# Designing a minibinder for a ketoreductase domain

A phenylalanine projects from a helix beside a beta strand in our target, a ketoreductase (KR) domain-containing protein from Agaricomycetes. The binder facing it has 69 residues. All structures and binding effects here are computed, not measured.

Target: MPPAASGFTISFSKKCIVVTGGNRGIGYAFTRAAASAGANVAVIYRSSKDAEEVTEKVGKEFGVKTKAYRCDVSNTVLVNETFKKINNEMGPISGLIANAGISVVKPAMDLTADDFHTVYDVNVFGVFNTARAAAKYVPPHVFAHSPSWLLL

Starting binder: MRILETATAFLRASNGSDRYARLDAVEYVDDDGNIVDRAVVIYRDGDRIRTVDLPLMEAFRFAADYLNQ

Folding the sequences together gives this model.
Amino acid sequence: MPPAASGFTISFSKKCIVVTGGNRGIGYAFTRAAASAGANVAVIYRSSKDAEEVTEKVGKEFGVKTKAYRCDVSNTVLVNETFKKINNEMGPISGLIANAGISVVKPAMDLTADDFHTVYDVNVFGVFNTARAAAKYVPPHVFAHSPSWLLL
Amino acid sequence: MRILETATAFLRASNGSDRYARLDAVEYVDDDGNIVDRAVVIYRDGDRIRTVDLPLMEAFRFAADYLNQ
């Protein structure tokens, strides 16, 4: 039974949720959802020029701390460094939304092997890299050794 | 309906319990052309695994309520 009328508390208050691609698309929706539940939100983005502005506006709207971190999640060293920085600046990491998906938009006959490698590197290796980096801050049974991010 | 993106959230309790929740989310364009975000929350209720399908904002708050129990 949901106790929404009384005894309700938001379990993410003063905790940090990391959202890859949190400045656009479904990642942005997650950024807003986490902020509305009282969480501080660290948005990881690759290249968007307005990610910092978009992220800051969410923080102001919901009265929580937000910050955008530029990080190509296919780069393992950078991901680990970024998570360490987030944990130091934003508070203890207690959640991860892993979707930094990209696509290459061009006619099919213009697609190259490099285009496929770039999409694969971000969409597959990036998810593994961020989940592995998050495991240091979240109990291992949540993320450890799960290639599909499924725990049930 | 046209699916635009999917994402997975892994959330844990921060109150000392061993509760966790997973959200499997989808963003799509509905028949009216509106962008819609929904998620299925997957969580443990006793010895059963349960799911609930909600708009994303409500799904996240459902998960927060569950984790705070």
């Amino acid at each position: 039974m949901p106790p929404a009328a009384s005894g309700f508390t938001i379990s993410f208050s003063k905790k940090c949720i990391v959202v890859t691609g949190g400045n656009r698309g479904i990642g942005y929706a997650f950024t807003r959802a986490a902020a509305s539940a009282g969480a501080n939100v660290a948005v990881i983005y690759r290249s968007s020029k307005d990610a910092e502005e978009v992220t800051e506006k969410v923080g102001k709207e919901f009265g929580v701390k937000t910050k955008a971190y530029r990080c190509d999640v296919s780069n393992t060293v950078l991901v680990n460094e970024t998570f360490k920085k987030i944990n130091n600046e934003m508070g203890p990491i207690s959640g991860l939304i892993a979707n930094a998906g990209i696509s290459v938009v061009k006619p099919a006959m213009d697609l190259t092997a490099d285009d496929f490698h770039t999409v694969y590197d971000v969409n597959v290796f990036g998810v593994f890299n961020t989940a592995r980096a998050a495991a240091k801050y979240v109990p291992p049974h949540v993320f450890a050794h799960s290639p599909s991010w499924l725990l049930l | 309906m046209r699916i635009l993106e999917t994402a997975t959230a892994f959330l844990r309790a921060s109150n000392g319990s061993d509760r966790y929740a997973r959200l499997d989310a989808v963003e799509y364009v509905d028949d009216d052309g509106n962008i819609v975000d929904r998620a299925v929350v997957i969580y443990r209720d006793g010895d059963r695994i349960r799911t609930v399908d909600l708009p994303l904002m409500e799904a996240f708050r459902f998960a927060a309520d569950y984790l705070n129990q």

Each candidate modifies the baseline, the best design so far. Substitutions are kept only where stated, and residues are the binder's unless marked as the target's.

## Candidate 1

Problem: On strand 1, T8 and F10 make backbone hydrogen bonds with target A98 and L96, and F10 touches target F143 and W149. What happens to binding with T to V at position 8 and F to W at position 10?

Solution: Predicted binding improves, and both substitutions are kept. The backbone bonds persist, while V8 meets target W149 and W10 rests against target L96. Added nonpolar surface at either position may explain this.

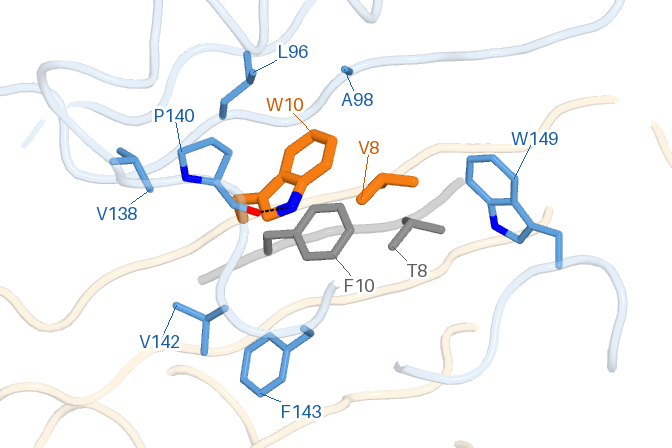
Substitutions to V8 and W10 (old side chains gray, new orange), with target L96, A98 and W149 (blue). Each close-up shows one of several predicted models, with close polar atoms joined by dashes; the text follows the consensus of the predictions, so the two can differ.

## Candidate 2

Problem: Helix residues M57 and A64 touch target A33 and F12, respectively. Would M to I at position 57 and A to T at position 64 disrupt binding?

Solution: Yes, predicted binding falls sharply. Both contacts survive, but the binder shifts and F60 loses target F12. Beta-branched side chains may suit this helix poorly.

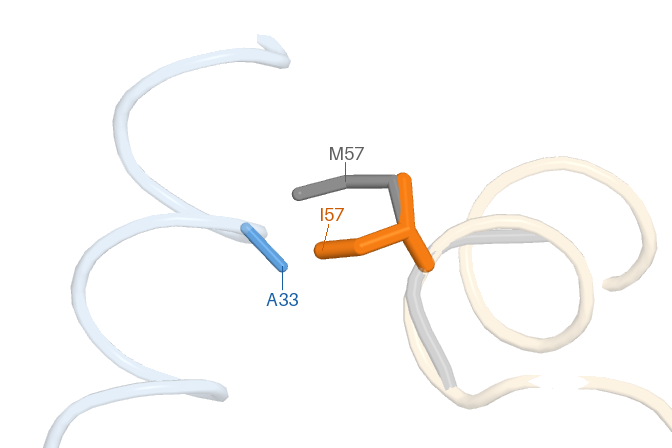
M to I at position 57 beside target A33, with the old binder overlaid on the new pose.

## Candidate 3

Problem: A25, on strand 2, lies against target F30. Does A to D at position 25 enhance affinity?

Solution: No, predicted affinity is greatly diminished. D25 meets target I26 and F30, nonpolar neighbours that probably cannot compensate for burying a charge.

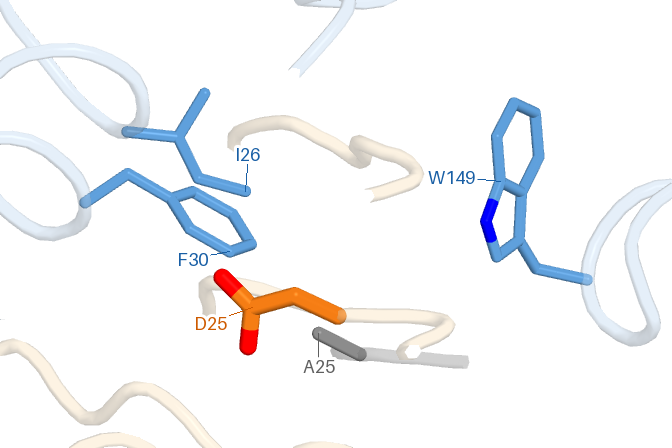
A to D at position 25, with target I26 and F30.

## Candidate 4

Problem: Y20, on strand 2, touches target P139 and V142; helix residue R61 has no lasting contact. What happens with Y to S at position 20 and R to Q at position 61?

Solution: Predicted binding stays level. S20 meets target H141, and Q61 stays free. New contacts elsewhere may offset the lost ring.

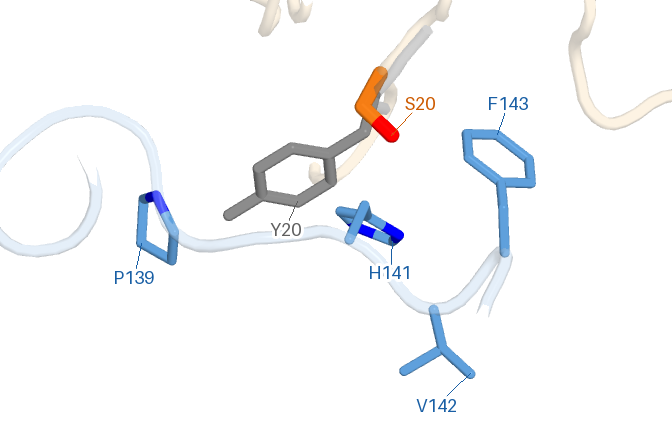
Y to S at position 20, with target P139, H141 and V142.

## Candidate 5

Problem: A7, on strand 1, nestles among target I26, F30 and N99. Would A to S at position 7 disrupt binding?

Solution: Yes, modelled binding weakens. S7 hydrogen-bonds to target N99, but T6 loses its backbone bond to target A100, suggesting disturbed strand pairing.

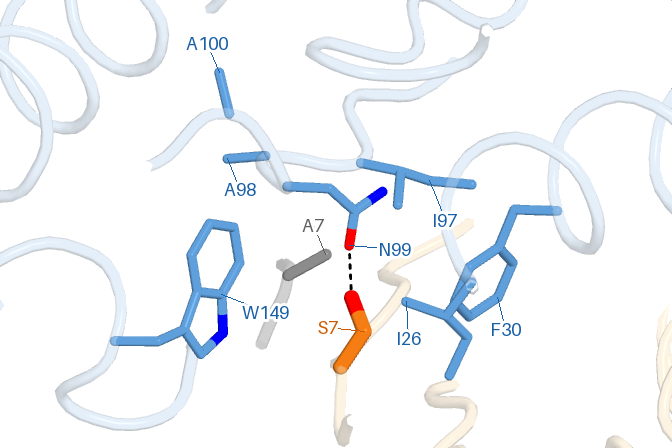
A to S at position 7, with target I26, F30 and N99.

## Candidate 6

Problem: E5, on strand 1, hydrogen-bonds to the backbone of target I26. Does E to K at position 5 enhance affinity?

Solution: No, predicted affinity drops steeply. K5 loses that bond and sits near target R24, where the positive charges probably repel.

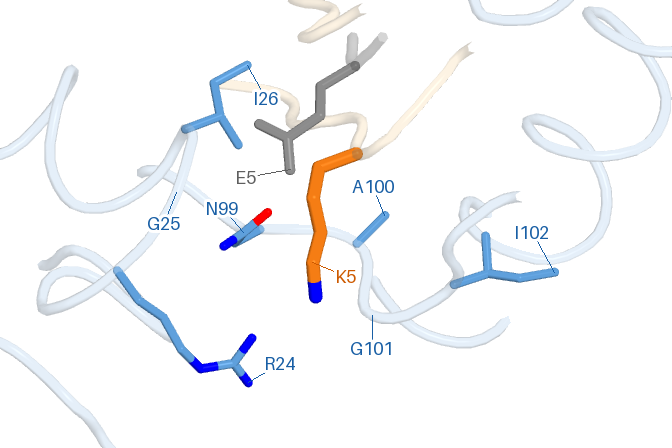
E to K at position 5, with target R24 and I26.

## Candidate 7

Problem: T6, on strand 1, pairs with target A100; D24, on strand 2, grazes target L152. What happens with T to I at position 6 and D to L at position 24?

Solution: Predicted binding deteriorates greatly. Both reach target F116, with I6 also touching target V119 and L24 touching target L151. These added contacts do not explain the loss.

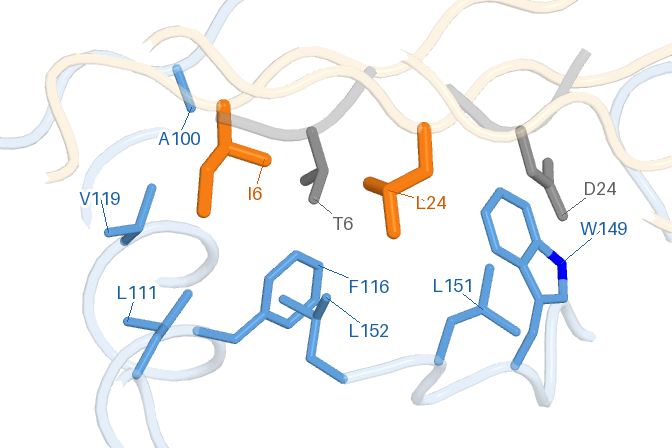
Substitutions to I6 and L24, with target F116, V119 and L151.

## Candidate 8

Problem: E5 contacts target I26 and G101; Y20 contacts target P139 and V142. Would E to R at position 5 and Y to F at position 20 disrupt binding?

Solution: Yes, severe disruption is predicted. F20 meets target F143, while R5 bonds to the backbone of target G101 but approaches target R24. Repulsion is again plausible, though F20 may contribute.

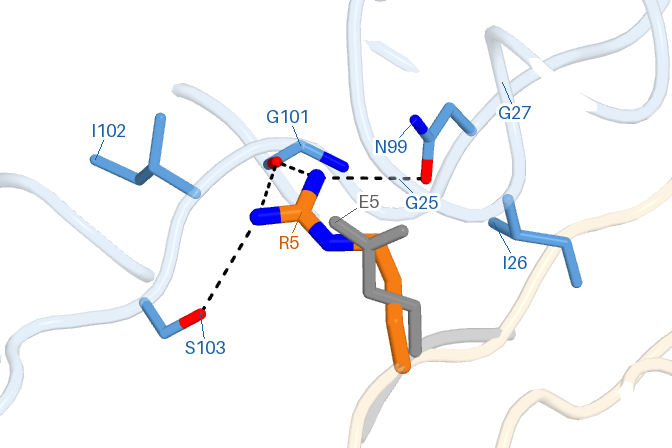
E to R at position 5, with target I26 and G101.

## Candidate 9

Problem: Y20 rests on target P139 and V142. Does Y to I at position 20 enhance affinity?

Solution: No, predicted affinity is much diminished. The binder cannot be placed reliably, so contacts offer no explanation.

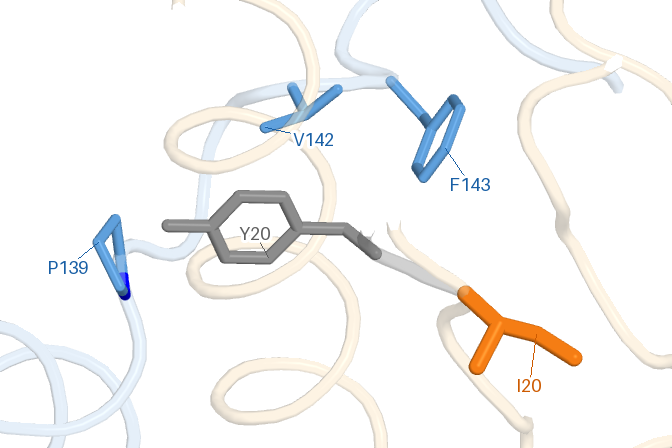
Y to I at position 20, overlaid on the baseline pose, with target P139 and V142.

## Candidate 10

Problem: R12, on strand 1, bonds to the backbones of target S94 and Y137; I42, on strand 3, touches target F143. What happens with R to N at position 12 and I to K at position 42?

Solution: Predicted binding deteriorates. N12 keeps target S94 but loses target Y137, and K42 leaves the interface. Either loss could matter.

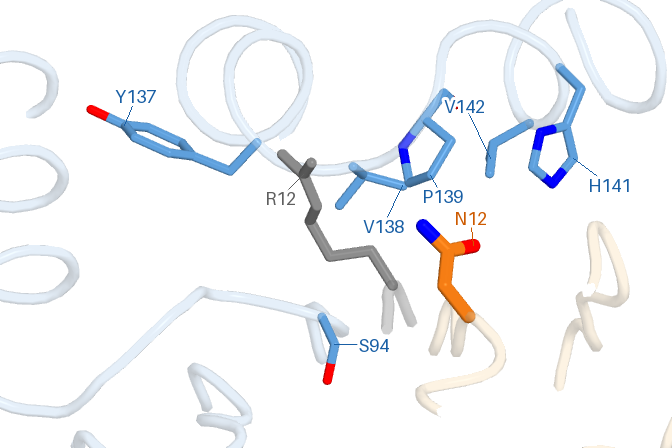
R to N at position 12, with target S94 and Y137.

## Candidate 11

Problem: T6 pairs with target A100; L23, on strand 2, touches target F30. Would T to L at position 6 and L to I at position 23 disrupt binding?

Solution: Yes, modelled binding suffers badly. Both contacts remain and L6 gains target W149, but Y20, E27 and F60 lose contacts, suggesting a poorer overall fit.

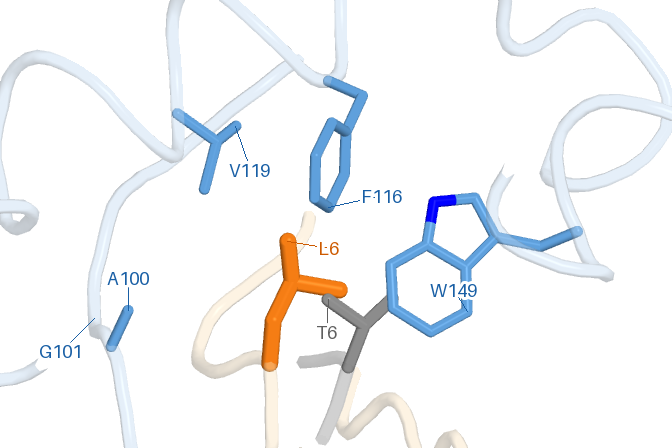
T to L at position 6, with target A100 and W149.

## Candidate 12

Problem: T51, on strand 4, has no persistent target contact. Does T to W at position 51 enhance affinity?

Solution: No, predicted affinity is diminished. W51 finds no steady partner either, leaving the decline unexplained.

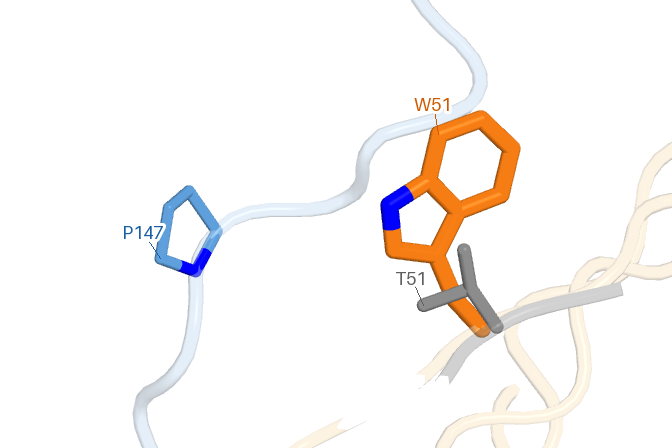
T to W at position 51, with target P147.

## Candidate 13

Problem: L11, on strand 1, touches target F12. What happens with L to Y at position 11?

Solution: Predicted binding deteriorates sharply. Y11 meets target I17 and G95 instead, the binder moves, and W10 and L23 lose contacts. The ring is probably too bulky.

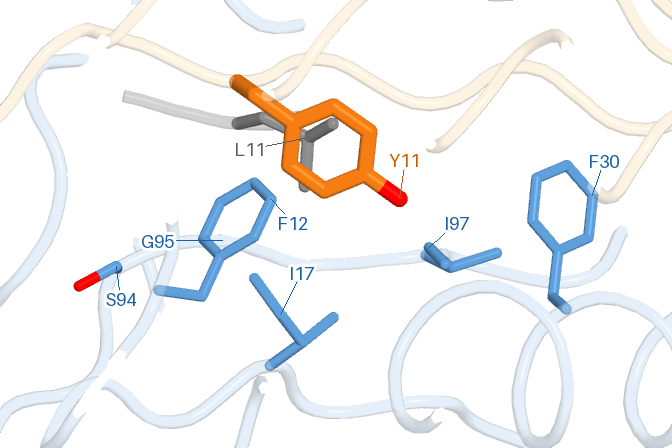
L to Y at position 11, with target F12, I17 and G95.

## Candidate 14

Problem: Y20 lies against target P139 and V142. Would Y to E at position 20 disrupt binding?

Solution: Yes, weaker binding is predicted. E20 hydrogen-bonds to target H141 instead. Since serine appeared tolerable, the charge may cost more than the missing ring.

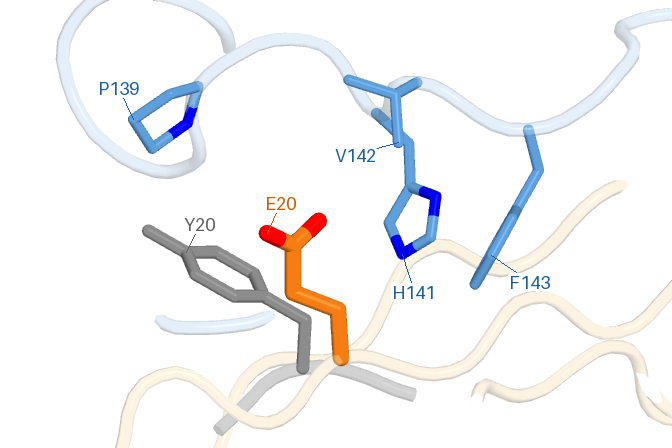
Y to E at position 20, with target P139, H141 and V142.

## Candidate 15

Problem: W10 and R12 pair with the backbones of target L96 and S94. Does combining W to Y at position 10 with R to P at position 12 enhance affinity?

Solution: No, predicted affinity falls greatly. The binder shifts, Y10 only brushes the target, and P12 meets target V142. Losing both backbone pairings may be responsible, but neither substitution is isolated here.

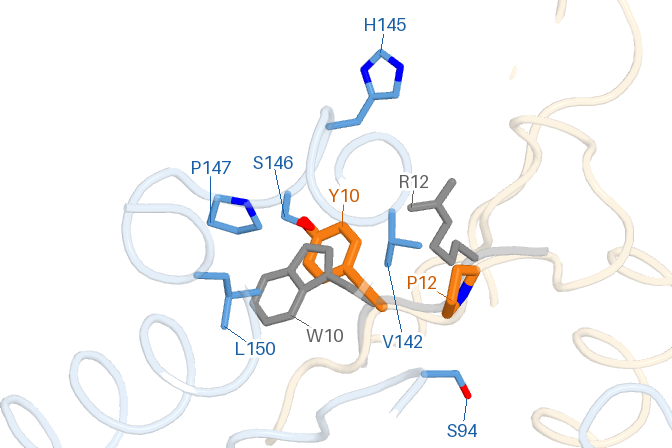
Substitutions to Y10 and P12 near target S94 and V142, with the old binder overlaid on the new pose.

## Candidate 16

Problem: Loop residue S14 touches target K15, and A25 touches target F30. What happens with S to T at position 14 and A to G at position 25?

Solution: Predicted binding improves, and both join the baseline. T14 keeps target K15, while G25 only skims target I26 and F30. D37 and M57 gain target A29 and R32, so glycine may let that helix settle closer, though threonine could also contribute.

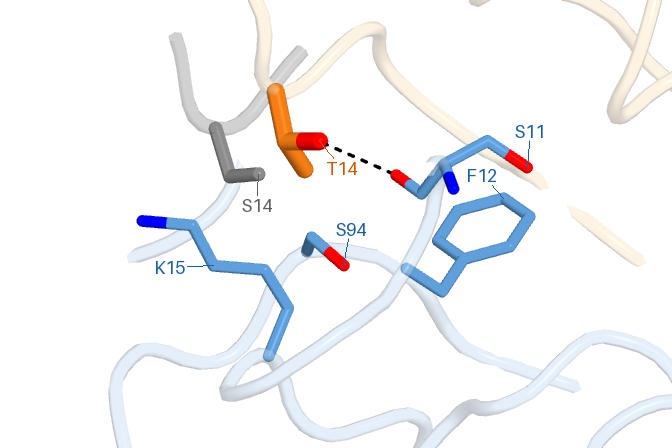
S to T at position 14, with target S11, F12 and K15.

## Candidate 17

Problem: R12 now bonds to the backbones of target I93 and S94 and touches target V138. Would R to P at position 12 disrupt binding?

Solution: No, it enhances predicted binding and is kept. P12 gives up both bonds but sits against target S94, V138 and V142. Proline has no backbone NH to donate, yet its compact ring may compensate through packing and rigidity.

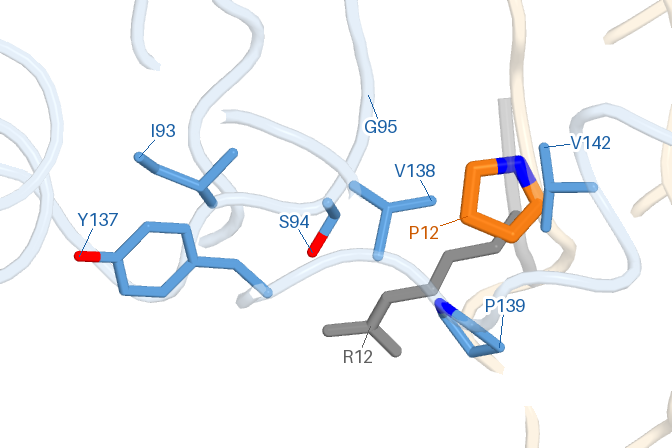
R to P at position 12, with target S94, V138 and V142.

## Candidate 18

Problem: R2, on strand 1, grazes target V105; M57 touches target A33. Does combining R to M at position 2 with M to F at position 57 enhance affinity?

Solution: No, predicted affinity is comparable. M2 has no lasting contact, and F57 touches target A33 and S36, where there seems to be room but little to gain.

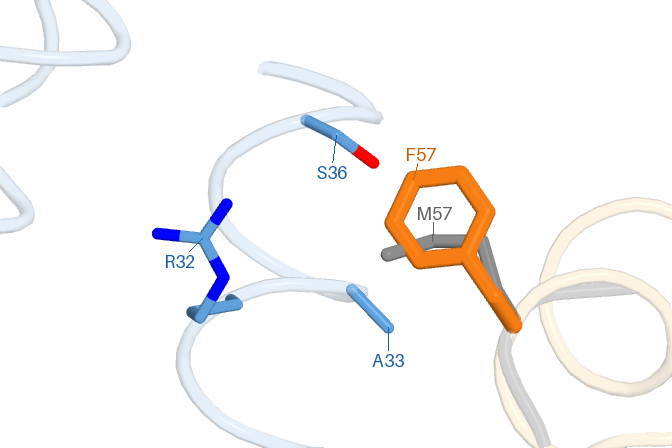
M to F at position 57, with target A33 and S36.

## Candidate 19

Problem: On strand 2, G25 skims target I26 and F30, and E27 touches target G25 and I26. What happens with G to A at position 25 and E to R at position 27?

Solution: Predicted binding deteriorates. A25 meets target F30 and R27 keeps the same partners, but T6, A7 and D37 lose contacts. Either the restored methyl or the reversed charge may disturb the fit.

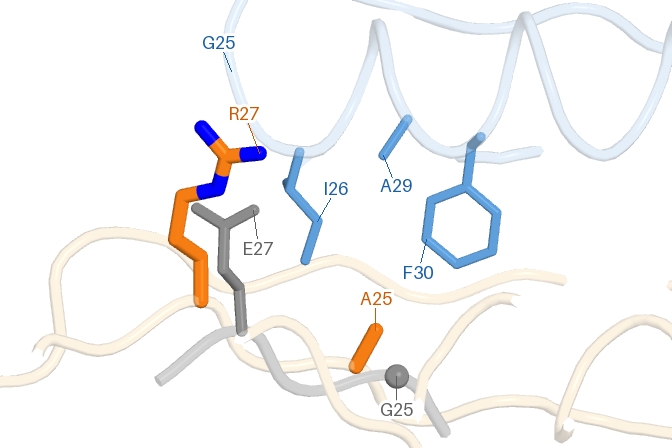
Substitutions to A25 and R27, with target G25, I26 and F30.

## The resulting design

Candidate 17 is best overall, with a confidently modelled interface and far better predicted binding than the start. It carries the new residues V8, W10, P12, T14 and G25.

Final binder: MRILETAVAWLPATNGSDRYARLDGVEYVDDDGNIVDRAVVIYRDGDRIRTVDLPLMEAFRFAADYLNQ

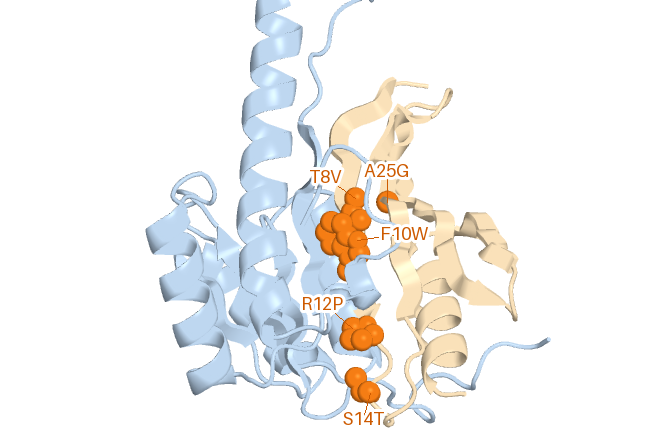
The final complex, with the target pale blue, the binder pale orange and substituted side chains as orange spheres.

## What this target wants

The predictions favor a strand whose backbone pairs with target L96, A98 and A100 through positions 10, 8 and 6. Along it, they prefer acidic E5 near target R24, small A7 against target I26 and F30, aliphatic L11 against target F12, and compact P12. Large, aromatic W10, introduced together with V8, lies among target L96, V127, V142, F143 and L150.

Nonpolar L23, L56 and F60 surround target F30. Nearby position 25 appears to need a tiny, uncharged residue, although glycine is never tested alone. Y20 covers target H141 and V142, and no replacement tried improves on it.

The predictions argue against positive charge at position 5, a hydroxyl at 7, a bulky ring at 11, isoleucine at 20, and acids at 20 or 25. Larger nonpolar residues at 6 and beta-branched residues at 57 and 64 also fare poorly, though only in paired substitutions. Extra contacts alone do not ensure better predicted binding.